Biochemist: A tryptophan sits in a loop of our target, a capsid protein from an unclassified Caudoviricetes phage. How does this minibinder approach it?

Target: MAEVEDVVAGAPVIVTFLAGADIEAGQVVGYDVSASPDDMTVAPALQDGYDTIPVGVAVDSVAEDDPVPVAIPPSIVRVRASSNVTAGQLVQLNESDAGQVEPYNSGDNTWALGQALEDITADSTGRVRLLLTK

Starting binder: SEEERREALRIIIIALNVAAKVMKSEEDAERLRRLANELKGMSFEEAKERLRQEAREFPAFSDEIERLIEAAEVGRKELIDAAQELVAEAMRQH

Computed backbone of the complex, before any changes:
């Protein structure tokens, strides 16, 4: 069985946050810096450029106020896409559909969240290796 | 302005708490949370001095903390970028 070593891209790194909104599995979540410092809640994130610290991707669907397990770098996790993504592309947050990614555009002056490991059709999920790089 | 300084300090406190939440070292996480709590009662100028002291005493995050201080003097966008860098570094630390 000479399969190339399927290197597990590392065990997933999961951190539990409190949900500040309803969250669906595969959504990118972040901390809204306009929120109170005493509330450590996350919500589906948008590329607003100036109000969000993205932390990772929810691996379960949860209701507001429930704990939400979040995969953080360097995890590989299924992520929701708002646009078609091609395998190998870096991804960034989109501006319209909270928690979803689109192909990275260096001209948008935003963070790359990860790299797609497969083609991802718009409005579906696919495997992304999480980063956080600019 | 005073409002901008209050917001800058608030964003720094958030960044420290988020970094503490995502890092693997519980000892370092507690250190960052303690720092965040200390800053809550300070003026902006007091907080900058405390952060400079922490940067000298906490080499693992000294660059990121100093960048927070510098960015807070520049503007909100720069401060959010610095906060994101601190959180990213916290995720990389073991």
């Amino acid at each position: 069985m000479a399969e190339v070593e399927d290197v597990v891209a590392g065990a997933p790194v999961i951190v539990t946050f409190l949900a500040g909104a309803d969250i669906e599995a595969g959504q990118v979540v972040g901390y809204d810096v306009s929120a109170s410092p005493d509330d450590m809640t996350v919500a589906p994130a948008l590329q607003d450029g100036y109000d969000t610290i993205p932390v990772g991707v929810a691996v379960d669907s949860v209701a507001e106020d429930d704990p939400v397990p979040v995969a953080i770098p360097p995890s590989i996790v299924r992520v929701r896409a708002s646009s078609n993504v091609t395998a190998g592309q870096l991804v960034q947050l989109n501006e319209s559909d909270a928690g979803q990614v689109e192909p990275y555009n260096s001209g948008d002056n935003t963070w790359a969240l990860g790299q797609a490991l497969e083609d991802i059709t718009a409005d579906s999920t696919g495997r992304v290796r999480l980063l956080l790089t600019k | 302005s005073e409002e901008e300084r209050r917001e800058a300090l608030r964003i720094i406190i958030i960044a420290l708490n988020v970094a503490a939440k995502v890092m693997k070292s519980e000892e370092d996480a507690e250190r960052l949370r303690r720092l965040a709590n200390e800053l809550k009662g300070m003026s902006f100028e007091e907080a900058k001095e405390r952060l400079r002291q922490e940067a000298r005493e906490f080499p693992a995050f000294s660059d990121e903390i100093e960048r927070l201080i510098e960015a807070a003097e520049v503007g909100r966008k720069e401060l959010i970028d610095a906060a994101q860098e601190l959180v990213a570094e916290a995720m990389r630390q073991h």

Structural biologist: Binder helix 5 lies against that tryptophan, W111, and target Y50, I53 and L132. Helix 1 covers target F17, Y31, V33, P37 and M40. All structures and binding effects here are computed, not measured. Each variant is compared with the parent sequence, the best design so far.

Biochemist: Could S25→D/I80→V in the binder weaken the interaction?

Structural biologist: Unlikely; it is predicted to strengthen it. On helix 5, the shorter V80 keeps target Y50 but gives up V33. Loop position 25 has no stable contact either way. The contacts don't explain the gain, and both substitutions carry forward.

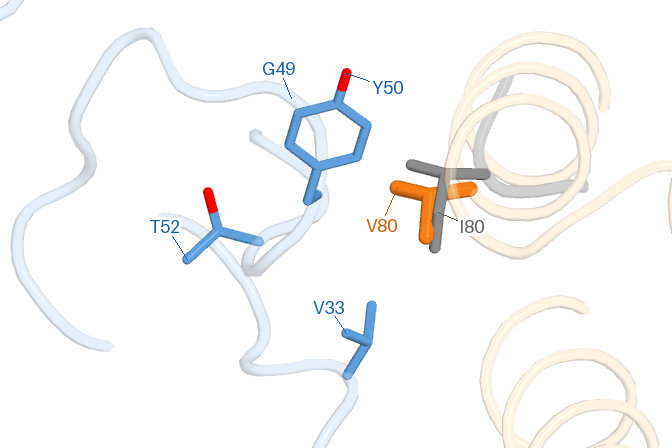
I80→V near target V33 and Y50, with the old side chain gray, the new one orange and target residues blue. Throughout, dashed lines are the polar contacts of just the one model drawn; the text goes by what most predictions agree on, which may be fewer bonds.

Biochemist: What happens to binding with V22→Q/K40→R?

Structural biologist: Predicted binding gets much weaker, with no reliable pose. In the parent, V22 on helix 1 rests against target I72, and loop residue K40 forms a salt bridge with target D38. Arginine keeps the charge, so polar glutamine at a hydrophobic contact is my suspect, though neither is isolated.

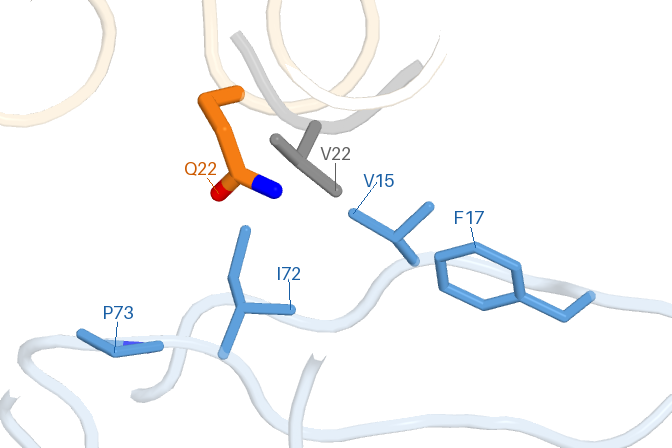
V22→Q near target V15, F17 and I72.

Biochemist: What happens to affinity with R6→Q/H94→Q?

Structural biologist: Computed affinity falls. Position 6 on helix 1 has no lasting contact before or after. The terminal H94 lies against target V13, whereas glutamine only grazes V13 and I72, so the flat ring may cover that patch better.

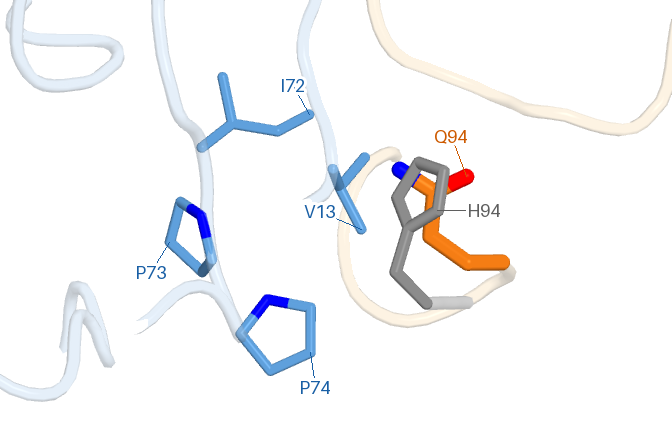
H94→Q near target V13 and I72.

Biochemist: Does R10→I/M91→L improve on the parent sequence?

Structural biologist: No, predicted binding declines sharply. R10 on helix 1 hydrogen-bonds to the target's V33 backbone and leans on P37; isoleucine does neither. On helix 5, L91 keeps target I72, P73 and L132 but misses V55, perhaps lacking methionine's reach. Binder H94 gains target I72, evidently too little to compensate.

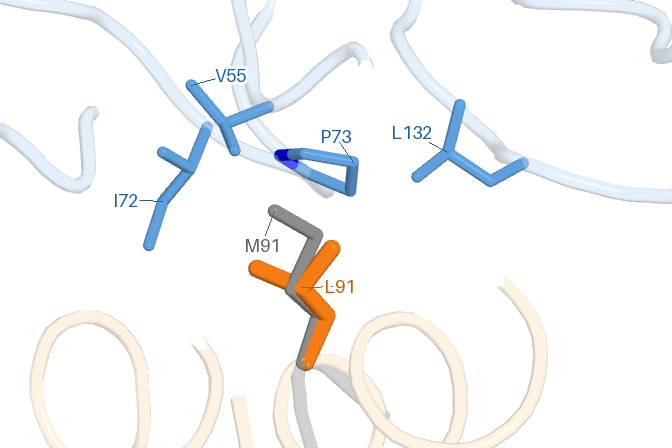
M91→L among target V55, I72, P73 and L132.

Biochemist: Is binding preserved in the I11→Q/D81→P/E85→V variant?

Structural biologist: No, it is predicted to drop steeply, and no pose is dependable. The parent's I11 brushes target V33, D81 pairs with target K134, and E85 lies on target W111. Proline removes that charge pair and could distort helix 5, though the other substitutions may contribute.

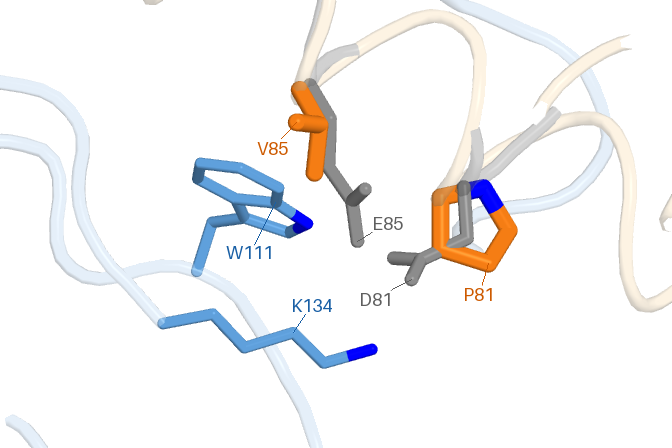
D81→P/E85→V near target W111 and K134, overlaid on the parent's pose.

Biochemist: Is V80→Q/A83→F likely to be harmful?

Structural biologist: Yes, very harmful in the prediction. Q80 trades target Y50 for I53, which position 83 touches as either alanine or phenylalanine. Binder I13, I14 and K77 lose target P37, V33 and Y50, respectively. Added bulk on helix 5 may shift the whole binder.

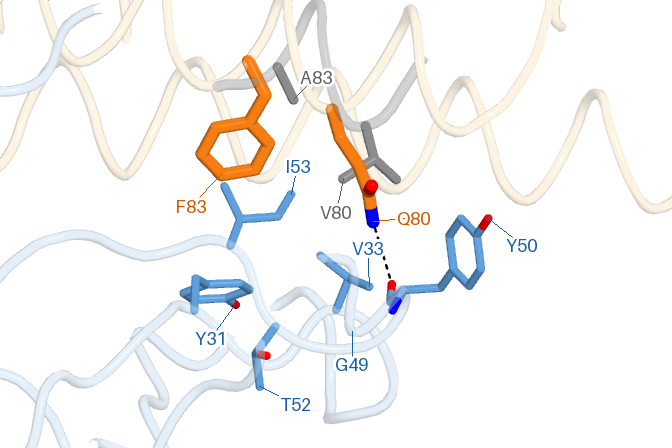
V80→Q/A83→F near target V33, Y50 and I53.

Biochemist: Could I14→E/A83→L weaken the interaction?

Structural biologist: Yes, it likely weakens it greatly. I14 on helix 1 spans target Y31, V33 and P37; glutamate keeps only Y31, putting charge on a nonpolar patch. L83 hardly reaches target I53, despite outsizing alanine. The binder also loses I13's contact with target P37, K40's salt bridge and R76's hydrogen bond to the target's Y50 backbone.

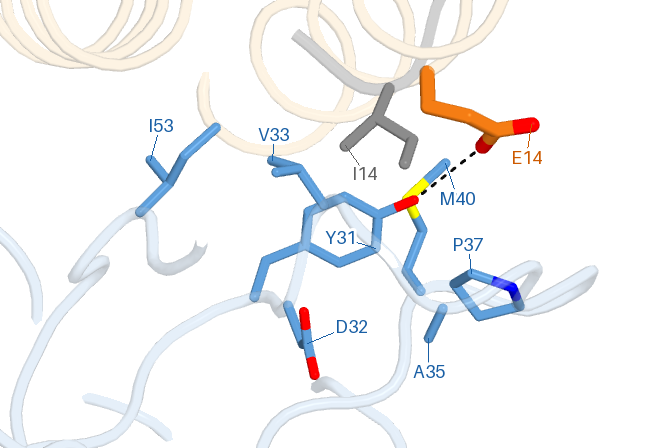
I14→E near target Y31, V33 and P37.

Biochemist: What if we go with R10→Y/I11→M/V80→A?

Structural biologist: Modelled binding gets far weaker, and the binder's placement becomes uncertain. Tyrosine may not reproduce R10's hydrogen bond to the target's V33 backbone, and alanine offers target Y50 less surface than valine. I11 had only skimmed target V33. The effects can't be separated.

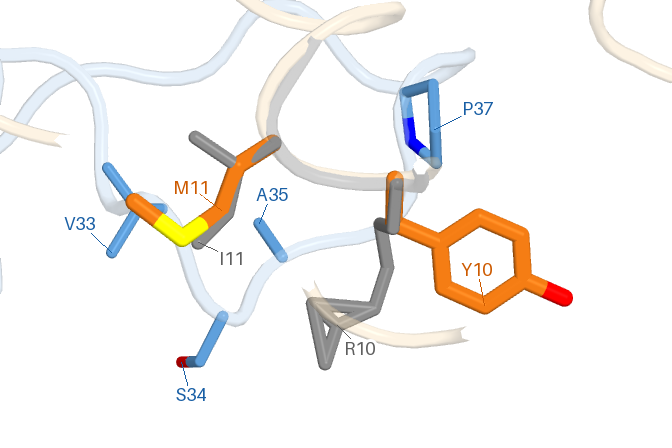
R10→Y/I11→M near target V33 and P37, overlaid on the parent's pose.

Biochemist: What does E85→D/A88→E do to affinity?

Structural biologist: Predicted affinity falls. The shorter D85 loses target W111. A88, also on helix 5, nestles against target W111 and L132, while glutamate just skirts L132, T133 and K134. Target I53 switches from binder V87 to V80. Losing both contacts with the tryptophan plausibly explains the decline.

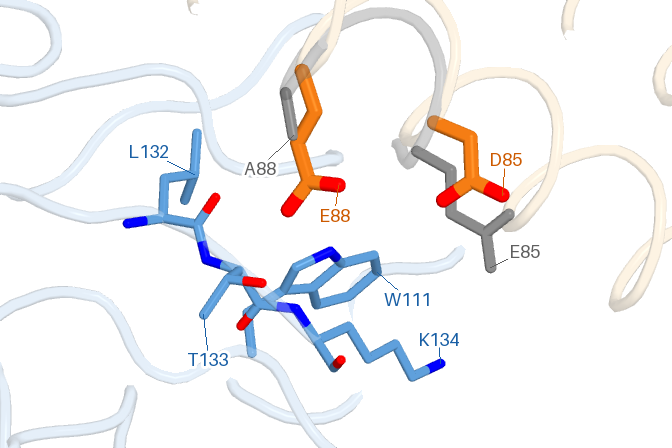
E85→D/A88→E near target W111, L132 and K134.

Biochemist: Does N17→M/E85→Q bind better than the parent?

Structural biologist: No, predicted binding is on a par, so the parent stays. N17 on helix 1 contacts target M40; methionine only brushes it and P37. Q85 still lies on target W111, suggesting that length matters more than charge there.

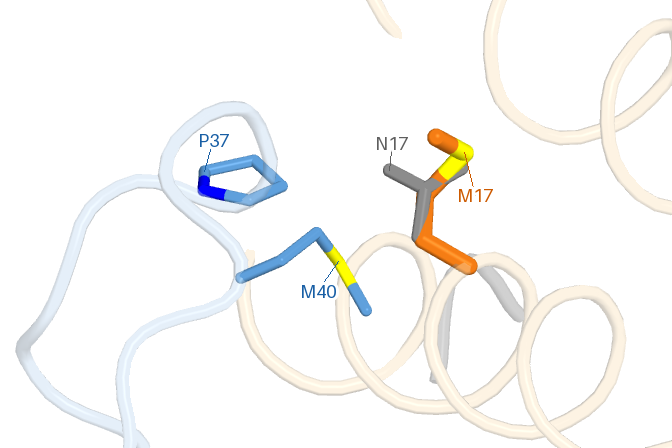
N17→M near target P37 and M40.

Biochemist: Is binding preserved with R10→F/I14→V/V80→I?

Structural biologist: No, the prediction is much poorer, without a trustworthy pose. Position 80, beside target Y50, merely regains its starting residue, so I suspect helix 1. Phenylalanine's side chain cannot make R10's hydrogen bond, and valine offers target Y31, V33 and P37 less surface than isoleucine.

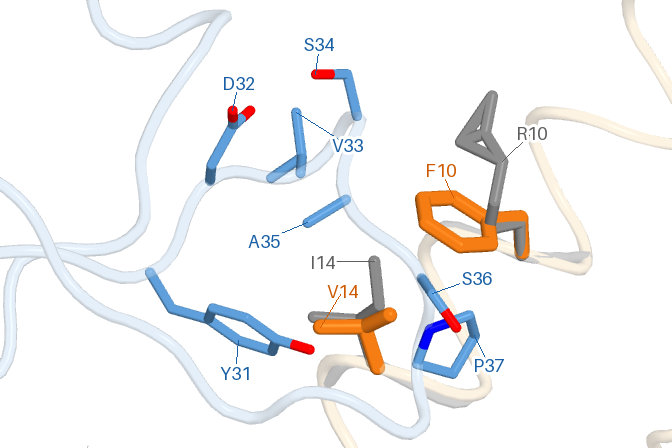
R10→F/I14→V near target Y31, V33 and P37, overlaid on the parent's pose.

Biochemist: Is I11→M/Q84→T/A88→I likely to hurt?

Structural biologist: Yes, a large loss is predicted. M11 meets target V33 more fully, and I88 retains target W111 and L132. On helix 5, T84 keeps W111 but loses glutamine's hydrogen bond to the target's P54 backbone. That lost bond, or crowding by isoleucine, could be responsible.

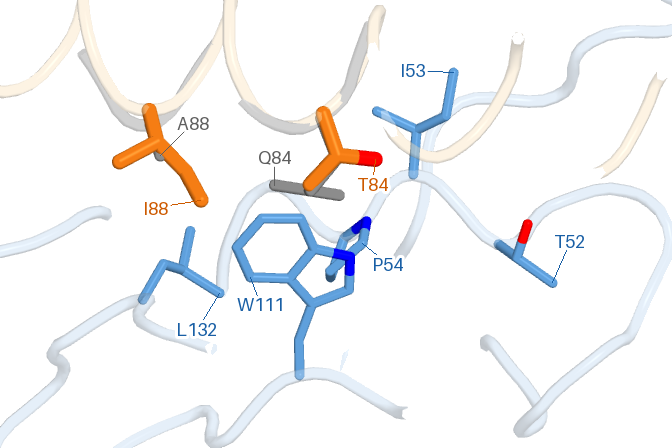
Q84→T/A88→I near target P54, W111 and L132.

Biochemist: Could V18→L/K21→H/A88→V weaken the interaction?

Structural biologist: Unlikely; binding is expected to strengthen, and this becomes the parent. On helix 1, V18 touches target Y31 and M40, whereas leucine reaches F17, Y31, I53 and V55. Like lysine, H21 contacts target V15, F17 and M40 and hydrogen-bonds to the T16 backbone. V88 keeps target W111 and L132. Binder R10 gains a hydrogen bond to the target's A35 backbone, while V87 loses target I53. Leucine's wider hydrophobic coverage is a plausible cause, though not isolated.

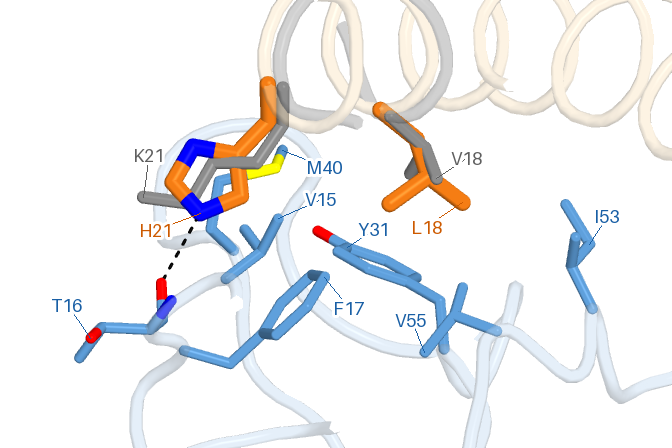
V18→L/K21→H near target V15, F17, Y31, I53 and V55.

Biochemist: What happens to binding with I13→Q/K24→A?

Structural biologist: It improves in the prediction, and both substitutions carry forward. Q13 on helix 1 rests on target P37 as isoleucine does, and loop position 24 has no persistent contact either way. R10 loses its bond to target A35. The contacts leave this gain unexplained.

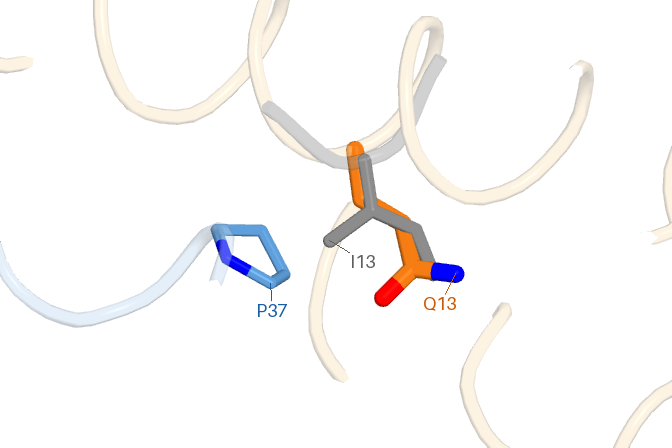
I13→Q beside target P37.

Biochemist: What happens to affinity with I14→F/K40→S?

Structural biologist: Computed affinity falls sharply. F14 keeps target Y31, V33 and P37 and adds M40, but S40 loses the salt bridge to target D38. Binder V80 gains target V33, while R10 and Q84 lose their packing against target S34 and P54. The ring may displace the binder, or the missing charge pair may dominate.

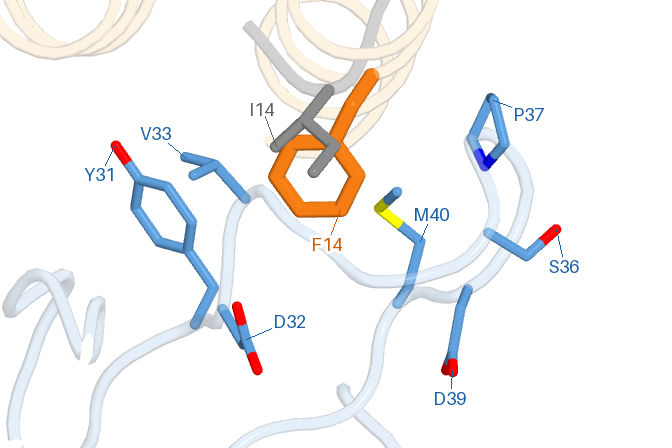
I14→F near target Y31, V33, P37 and M40.

Biochemist: Does I11→F/I14→P improve on the parent?

Structural biologist: No, modelled binding declines greatly. F11 holds target V33 as isoleucine does, but P14 loses it, keeping Y31 and P37. Binder R10 loses target S34, Q13 loses P37, and N17 loses its hydrogen bond to the P37 backbone. Proline probably distorts this stretch of helix 1.

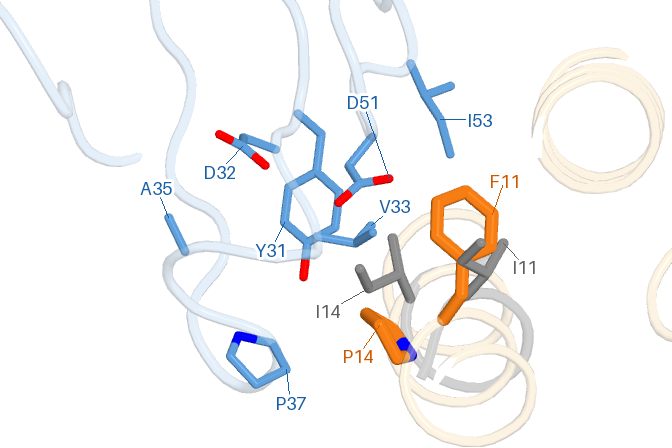
I11→F/I14→P near target Y31, V33 and P37.

Biochemist: Which design comes out best overall?

Structural biologist: The one carrying I13→Q/V18→L/K21→H/K24→A/S25→D/I80→V/A88→V. It is predicted to bind far better than the start, with a confidently modelled interface.

Final binder: SEEERREALRIIQIALNLAAHVMADEEDAERLRRLANELKGMSFEEAKERLRQEAREFPAFSDEIERLIEAAEVGRKELVDAAQELVVEAMRQH

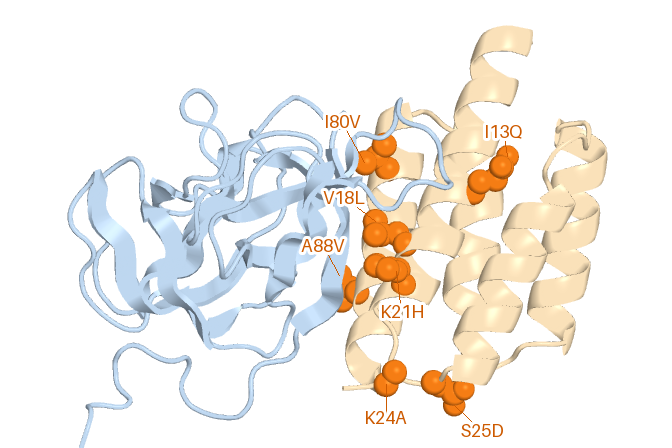
The final complex, with the target pale blue, the binder pale orange and side chains that differ from the start as orange spheres.

Biochemist: So what does this target want from a binder?

Structural biologist: The predictions favor closely fitted hydrophobic side chains on two helices, though every variant combines substitutions, so individual preferences are inferred. On helix 1, that means isoleucine at 14 for target Y31, V33 and P37, and leucine at 18 for F17, Y31, I53 and V55. On helix 5, it means valine at 80 for target Y50, a small nonpolar residue at 88 for W111 and L132, and methionine at 91 for V55, I72, P73 and L132.

Among the binder's polar residues, they favor R10 beside the target's V33–P37 loop, histidine or lysine at 21 for the T16 backbone, Q84 for the P54 backbone, and glutamate or glutamine at 85 over W111. Binder K40, R76 and D81 supply charges complementary to target D38, D51 and K134.

They argue against proline within either helix, acidic residues at 14 or 88, bulk at 83, and swapping R10 for a hydrophobic residue.